# Interface mutations in an antibody Fv designed against a DUF3224 domain-containing protein

Target, a DUF3224 domain-containing protein from Pseudomonadota (possibly a single domain of it): MQITGTFNVDLTPADSDQNFGDHAQFGRMTLSKTFHGDLNGTSAGEMLSCRLPDAGSAGYVALEQFTGTVNGQSGSFVMQHYGVMSAQGQHLTLEILPGSGTDKLTGISGSVQIDIKDGTHHYTLDYELG

Starting Fv: VH: QITLKESGPTLVKPTQTLTLTCTVSGFSVMYDTIHWIRQPPGKALEWLGVIQMFMIMDYNAAFMSRLTITKDNSKNQVVLTMNNMDPVDTATYYCARMDDRTRIFDYWGQGTLVTVSS VL: DIQMTQSPSSLSASVGDRVTITCKASQDISKYVAWYQQKPGKAPKLLIYDASTLHTGVPDRFSGSGYGTDFTFTISSLQPEDIATYFCQQAKTQSATFGQGTKLEIK

The site consisted mainly of target β-strands and their adjoining loops. In the starting design, CDR-H1 lay against target R51, G56, S57 and M85, while CDR-H2 reached target L11, Y60, G83 to M85, G119 and H121. CDR-H3 and the light chain met the target between L11 and D15.

Antibody residues are marked heavy or light and numbered sequentially along each chain. All structures and effects reported here were predicted by a structural model and, though plausible, were not verified experimentally.

## 1. Heavy M57F + light T93W

In the starting design, heavy M57 in CDR-H2 rested against target G119 and H121, and light T93 in CDR-L3 touched target T12. Following heavy M57F + light T93W, predicted binding to the target was reduced.

The candidate could not be placed reliably on the target, leaving its contacts uncertain. Either aromatic ring may have been too bulky, but their effects were not separated. The starting design remained the current lead.

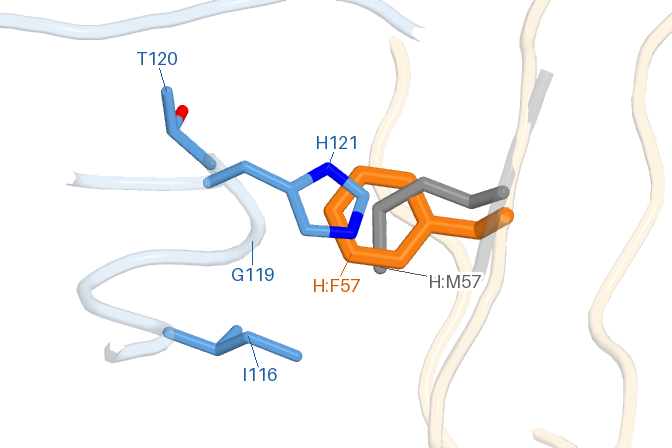
Heavy M57F is shown with the old side chain in gray, the new one in orange, and target I116, G119, T120 and H121 in blue. In every panel, a dashed line is a polar contact in that particular model; the description keeps to bonds found in a majority of the models.

## 2. Heavy D32W + heavy M57I

Heavy D32 in CDR-H1 formed a salt bridge with target R51, and heavy M57 lay against target G119 and H121. For the heavy D32W + heavy M57I variant, the computed affinity improved greatly.

Heavy W32 packed against target R51, while heavy I57 kept both of the methionine's contacts and added a backbone hydrogen bond to target H121. Framework residue heavy T70 also met target D118. An indole offers arginine a broad aromatic face, and β-branched isoleucine favors an extended backbone, so either mutation or both could have contributed. Both were carried forward.

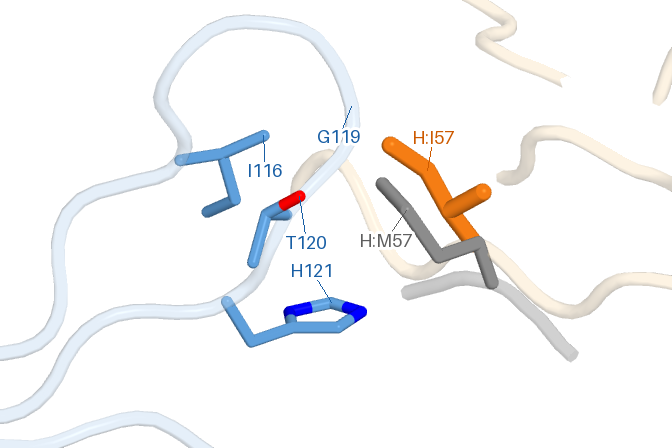
Heavy M57I is shown with target I116, G119, T120 and H121.

## 3. Heavy W32Y + heavy M53L

In the current lead, heavy W32 lay against target R51, and heavy M53 in CDR-H2 only grazed target R51, A58 and M85. Heavy W32Y + heavy M53L gave a much worse predicted binder.

Heavy Y32 contacted target P53 instead of R51, which was now met by heavy L53 and heavy D100. Loss of the aromatic contact with the arginine was a plausible cause, although the leucine may have shared responsibility. Neither mutation was kept.

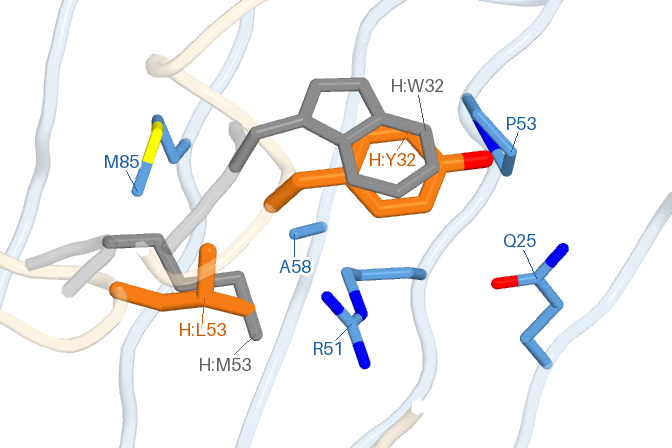
Heavy W32Y + heavy M53L is shown with target Q25, R51, P53, A58 and M85.

## 4. Heavy R101L

Heavy R101 in CDR-H3 formed a salt bridge with target D22, hydrogen-bonded to the backbone of target G21 and touched target Q25. In terms of modelled binding, the heavy R101L variant was impaired.

The leucine made only marginal contact with target F26. An uncharged side chain with no hydrogen-bond donor probably could not hold this acidic loop, and arginine was retained.

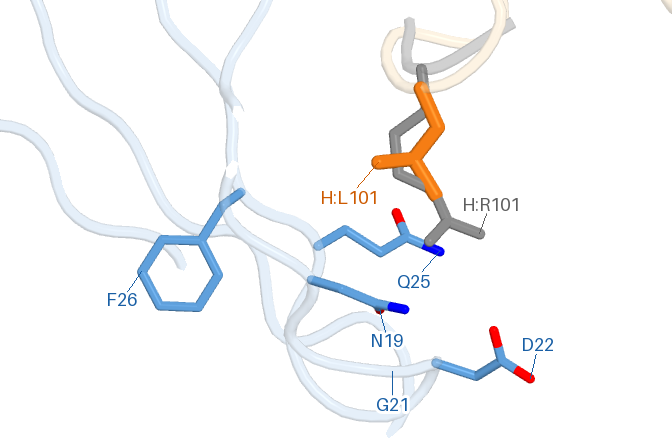
Heavy R101L is shown beside target N19, G21, D22, Q25 and F26.

## 5. Heavy R103K

Heavy R103, also in CDR-H3, rested on target P13 in the current lead. Following heavy R103K, binding was predicted to weaken.

Lysine preserved both the positive charge and the proline contact, so the contacts did not explain the decline. The mutation was dropped.

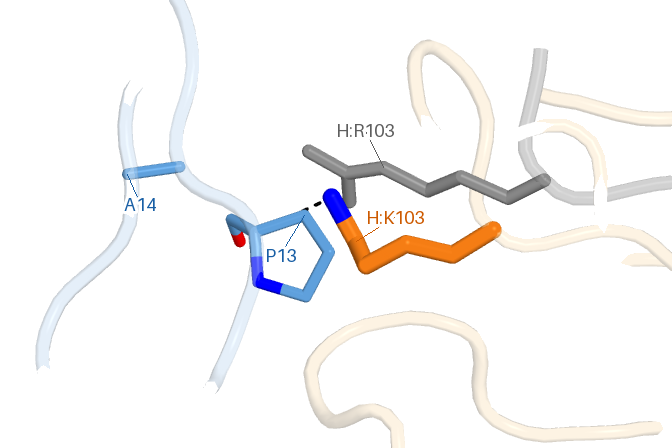
Heavy R103K is shown with target P13 and A14.

## 6. Heavy F54A

Heavy F54 in CDR-H2 occupied a patch formed by target A58, Y60, G83, V84, M85 and Q90. For the heavy F54A variant, the expected affinity declined.

Alanine scarcely reached target Q90, and heavy Y31 lost both its hydrogen bond to the target G56 backbone and its contact with target M85. The phenyl ring appeared to fill this largely hydrophobic patch and help seat CDR-H1 beside it. Phenylalanine was retained.

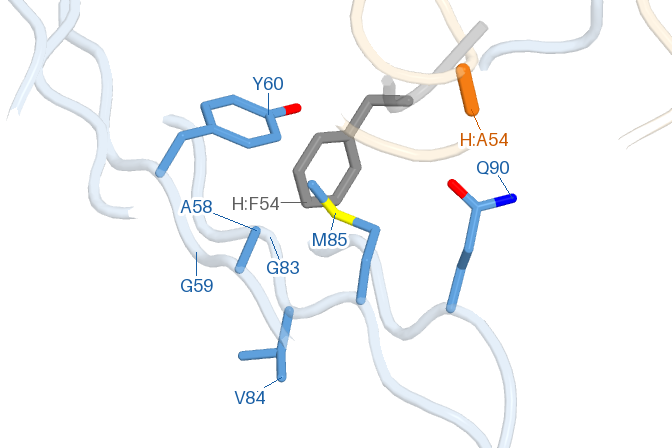
Heavy F54A is shown among target A58, Y60, G83, V84, M85 and Q90.

## 7. Heavy R103Y

This candidate replaced heavy R103, still lying on target P13, with tyrosine. The result was predicted to be a much worse binder.

No dependable bound arrangement emerged, so the tyrosine's contacts could not be assigned. Since lysine had also fallen short, the position may have needed the reach or shape of arginine as well as its charge. The current lead was unchanged.

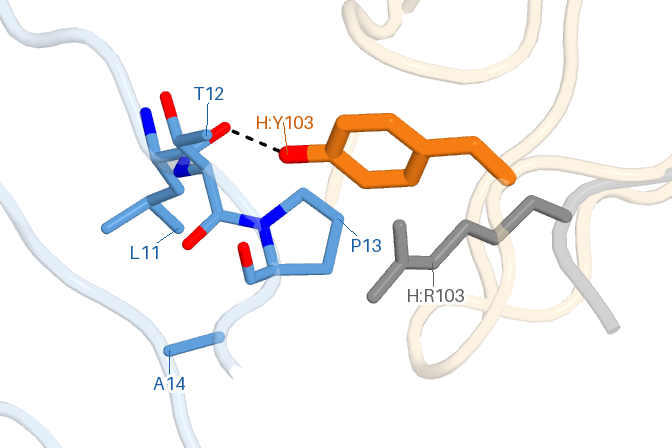
Heavy R103Y is shown alongside target L11, T12, P13 and A14.

## 8. Light Q94W

In the current lead, light Q94 in CDR-L3 only brushed target L11 and P13. With respect to predicted binding, the light Q94W variant was impaired.

Tryptophan packed against target P13 and M29, added contacts that did not account for the loss. Fitting a large ring in place of a flexible polar side chain may have cost more than it returned. Glutamine was kept.

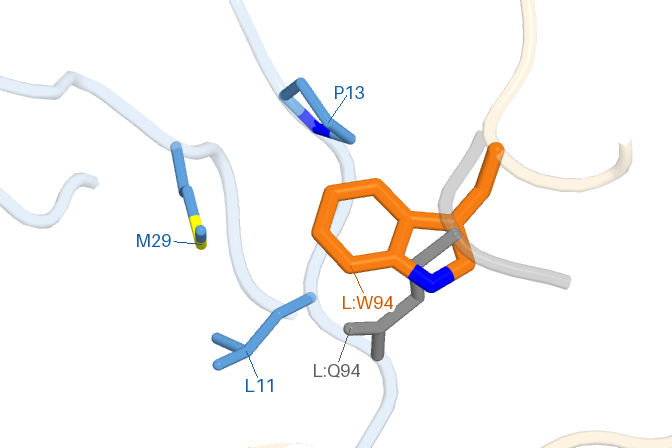
Light Q94W is shown with target L11, P13 and M29.

## 9. Heavy W32S + light Y32W

Heavy W32 lay against target R51, and light Y32 in CDR-L1 hydrogen-bonded to target D15. Following heavy W32S + light Y32W, computed binding was sharply reduced.

Heavy S32 had no consistent partner on the target, and light W32 touched target D15 without the hydrogen bond. Heavy Y31 lost its bond to the target G56 backbone and its contact with target S57, while heavy R101 lost its bond to the target G21 backbone. The outcome was consistent with a need for tryptophan at heavy position 32, but, as in candidate 3, a second mutation prevented firm attribution. Both were discarded.

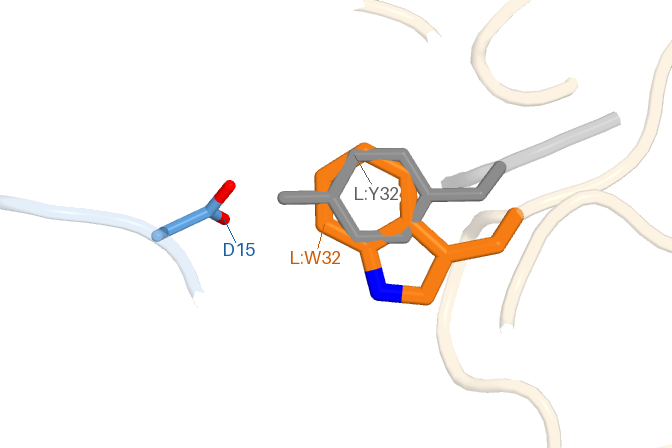
Light Y32W is shown beside target D15.

## 10. Heavy D99Y

Heavy D99 in CDR-H3 made no persistent contact with the target. For the heavy D99Y variant, the modelled affinity declined steeply.

Tyrosine reached target Q25, and the Fv shifted on the site. CDR-H2 gained interactions with target L11, M47 and H121, but heavy M30, Y31 and F54 lost their packing against target M85, G56 and G83, respectively. Accommodating the ring probably displaced the Fv from a more favorable position. Aspartate was retained.

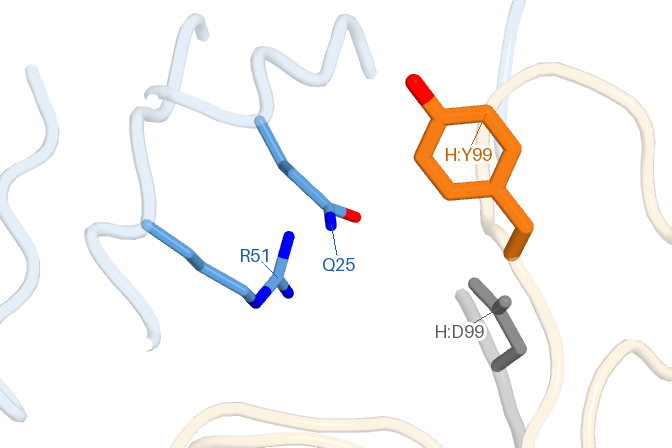
Heavy D99Y is shown with target Q25 and R51.

## 11. Heavy Y31I

Heavy Y31 in CDR-H1 contacted target R51, G56, S57 and M85. It also hydrogen-bonded to the target G56 backbone and, through its own backbone, to target R51. Heavy Y31I yielded a better predicted binder.

Isoleucine gave up the bond to target G56 but kept the other interactions and added target A58. Light Q94 also settled against target P13. A compact aliphatic side chain likely fitted these small residues and the methionine well enough to outweigh the lost bond. This candidate became the current lead.

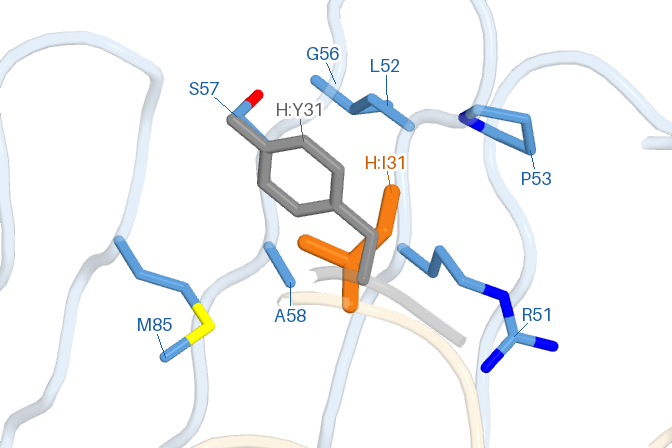
Heavy Y31I is shown among target R51, G56, S57, A58 and M85.

## 12. Heavy Q52H

Heavy Q52 in CDR-H2 made only glancing contact with target L11 and M29. In computed binding, the heavy Q52H variant was improved.

Histidine packed against target L11, and neighboring heavy M53 gained a contact with target A58. The flat imidazole ring may have offered the leucine a firmer surface than the flexible glutamine had. The mutation was carried forward.

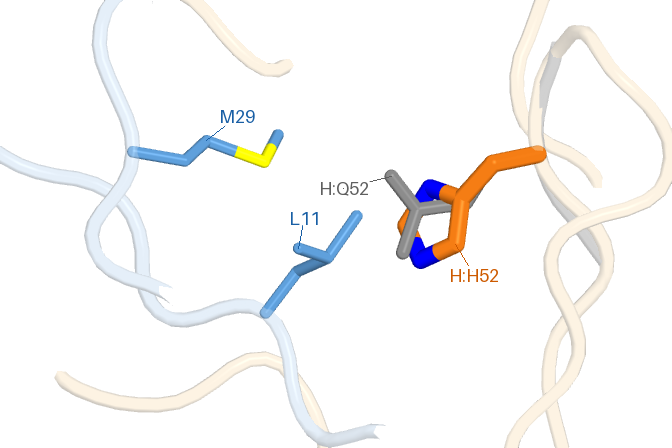
Heavy Q52H is shown with target L11 and M29.

## 13. Heavy Y59H

Heavy Y59 in CDR-H2 hydrogen-bonded to the backbone of target G119. Following heavy Y59H, modelled binding to the target was reduced.

Histidine made no lasting target contact, probably because it was too short to reach this loop. New contacts of heavy M53 with target M85 and heavy F54 with target L92 evidently did not compensate. Tyrosine was kept.

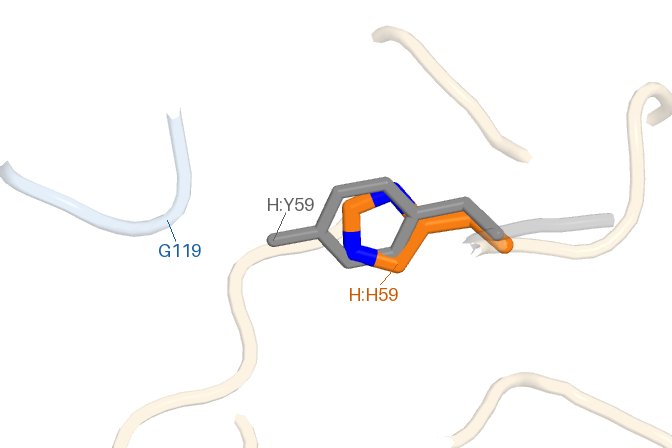
Heavy Y59H is shown with target G119.

## 14. Heavy D58S

Heavy D58 in CDR-H2 placed its negative charge near that of target D10. For the heavy D58S variant, the predicted affinity improved.

Serine formed a hydrogen bond to the backbone of target V9. The small neutral side chain probably both relieved repulsion and supplied a polar partner for the strand. The mutation joined the current lead.

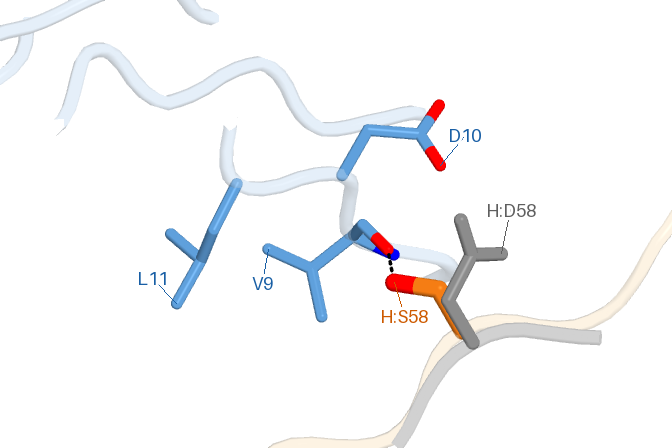
Heavy D58S is shown alongside target V9, D10 and L11.

## 15. Heavy M98Y

Heavy M98 in CDR-H3 only skimmed target P13 and M29. Heavy M98Y was predicted to give a better binder.

Tyrosine packed against target P13, probably benefiting from the favorable pairing of aromatic and proline rings. Target H121 also regained a backbone hydrogen bond with heavy M55 and packing with heavy I57. The mutation was retained.

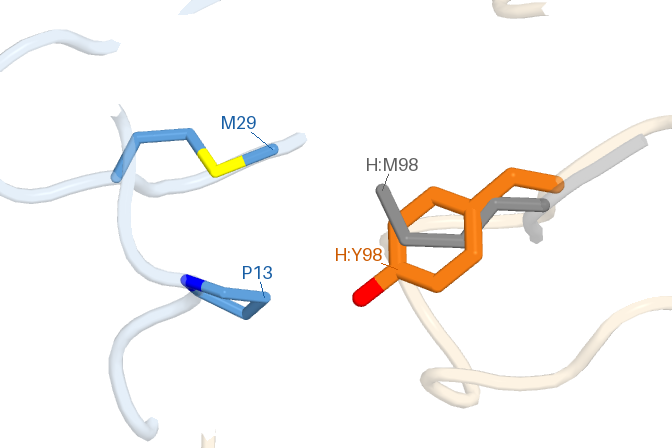
Heavy M98Y is shown with target P13 and M29.

## Final design

Candidate 15 was the best overall and was predicted to bind far better than the starting design. It carried Y31I + D32W + Q52H + M57I + D58S + M98Y in the heavy chain, with the light chain unchanged.

Final Fv: VH: QITLKESGPTLVKPTQTLTLTCTVSGFSVMIWTIHWIRQPPGKALEWLGVIHMFMIISYNAAFMSRLTITKDNSKNQVVLTMNNMDPVDTATYYCARYDDRTRIFDYWGQGTLVTVSS VL: DIQMTQSPSSLSASVGDRVTITCKASQDISKYVAWYQQKPGKAPKLLIYDASTLHTGVPDRFSGSGYGTDFTFTISSLQPEDIATYFCQQAKTQSATFGQGTKLEIK

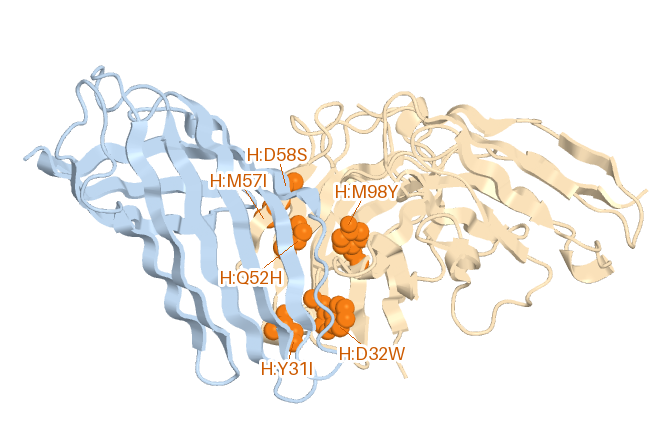
The whole final complex is shown with the target in pale blue, the Fv in pale orange, and side chains that differ from the start as orange spheres.

## What the predictions favored

The heavy chain carried most of the modelled interface. Around target R51, A58, Y60 and M85, the predictions favored hydrophobic side chains matched to the surface: compact heavy I31, aromatic heavy F54 and probably heavy W32. Near target G119 and H121, they favored backbone hydrogen bonding by heavy M55 and I57, along with the long reach of heavy Y59. Heavy W32 and I57 were never varied alone, so their separate contributions remained uncertain. Along the strand from target V9 to P13, rings at heavy H52 and Y98 suited target L11 and P13, and neutral heavy S58 was preferred to an acid beside target D10.

The acidic loops were best met by basic or hydrogen-bonding groups. In the final model, heavy R101 paired with target D22, and heavy R103 and light Y32 with target D15. The predictions argued against replacing either arginine or shortening heavy F54 or Y59. They also disfavored the bulky rings tried at heavy position 99 and light position 94, even though both made new contacts: an added contact appeared useful only when it suited the rest of the interface.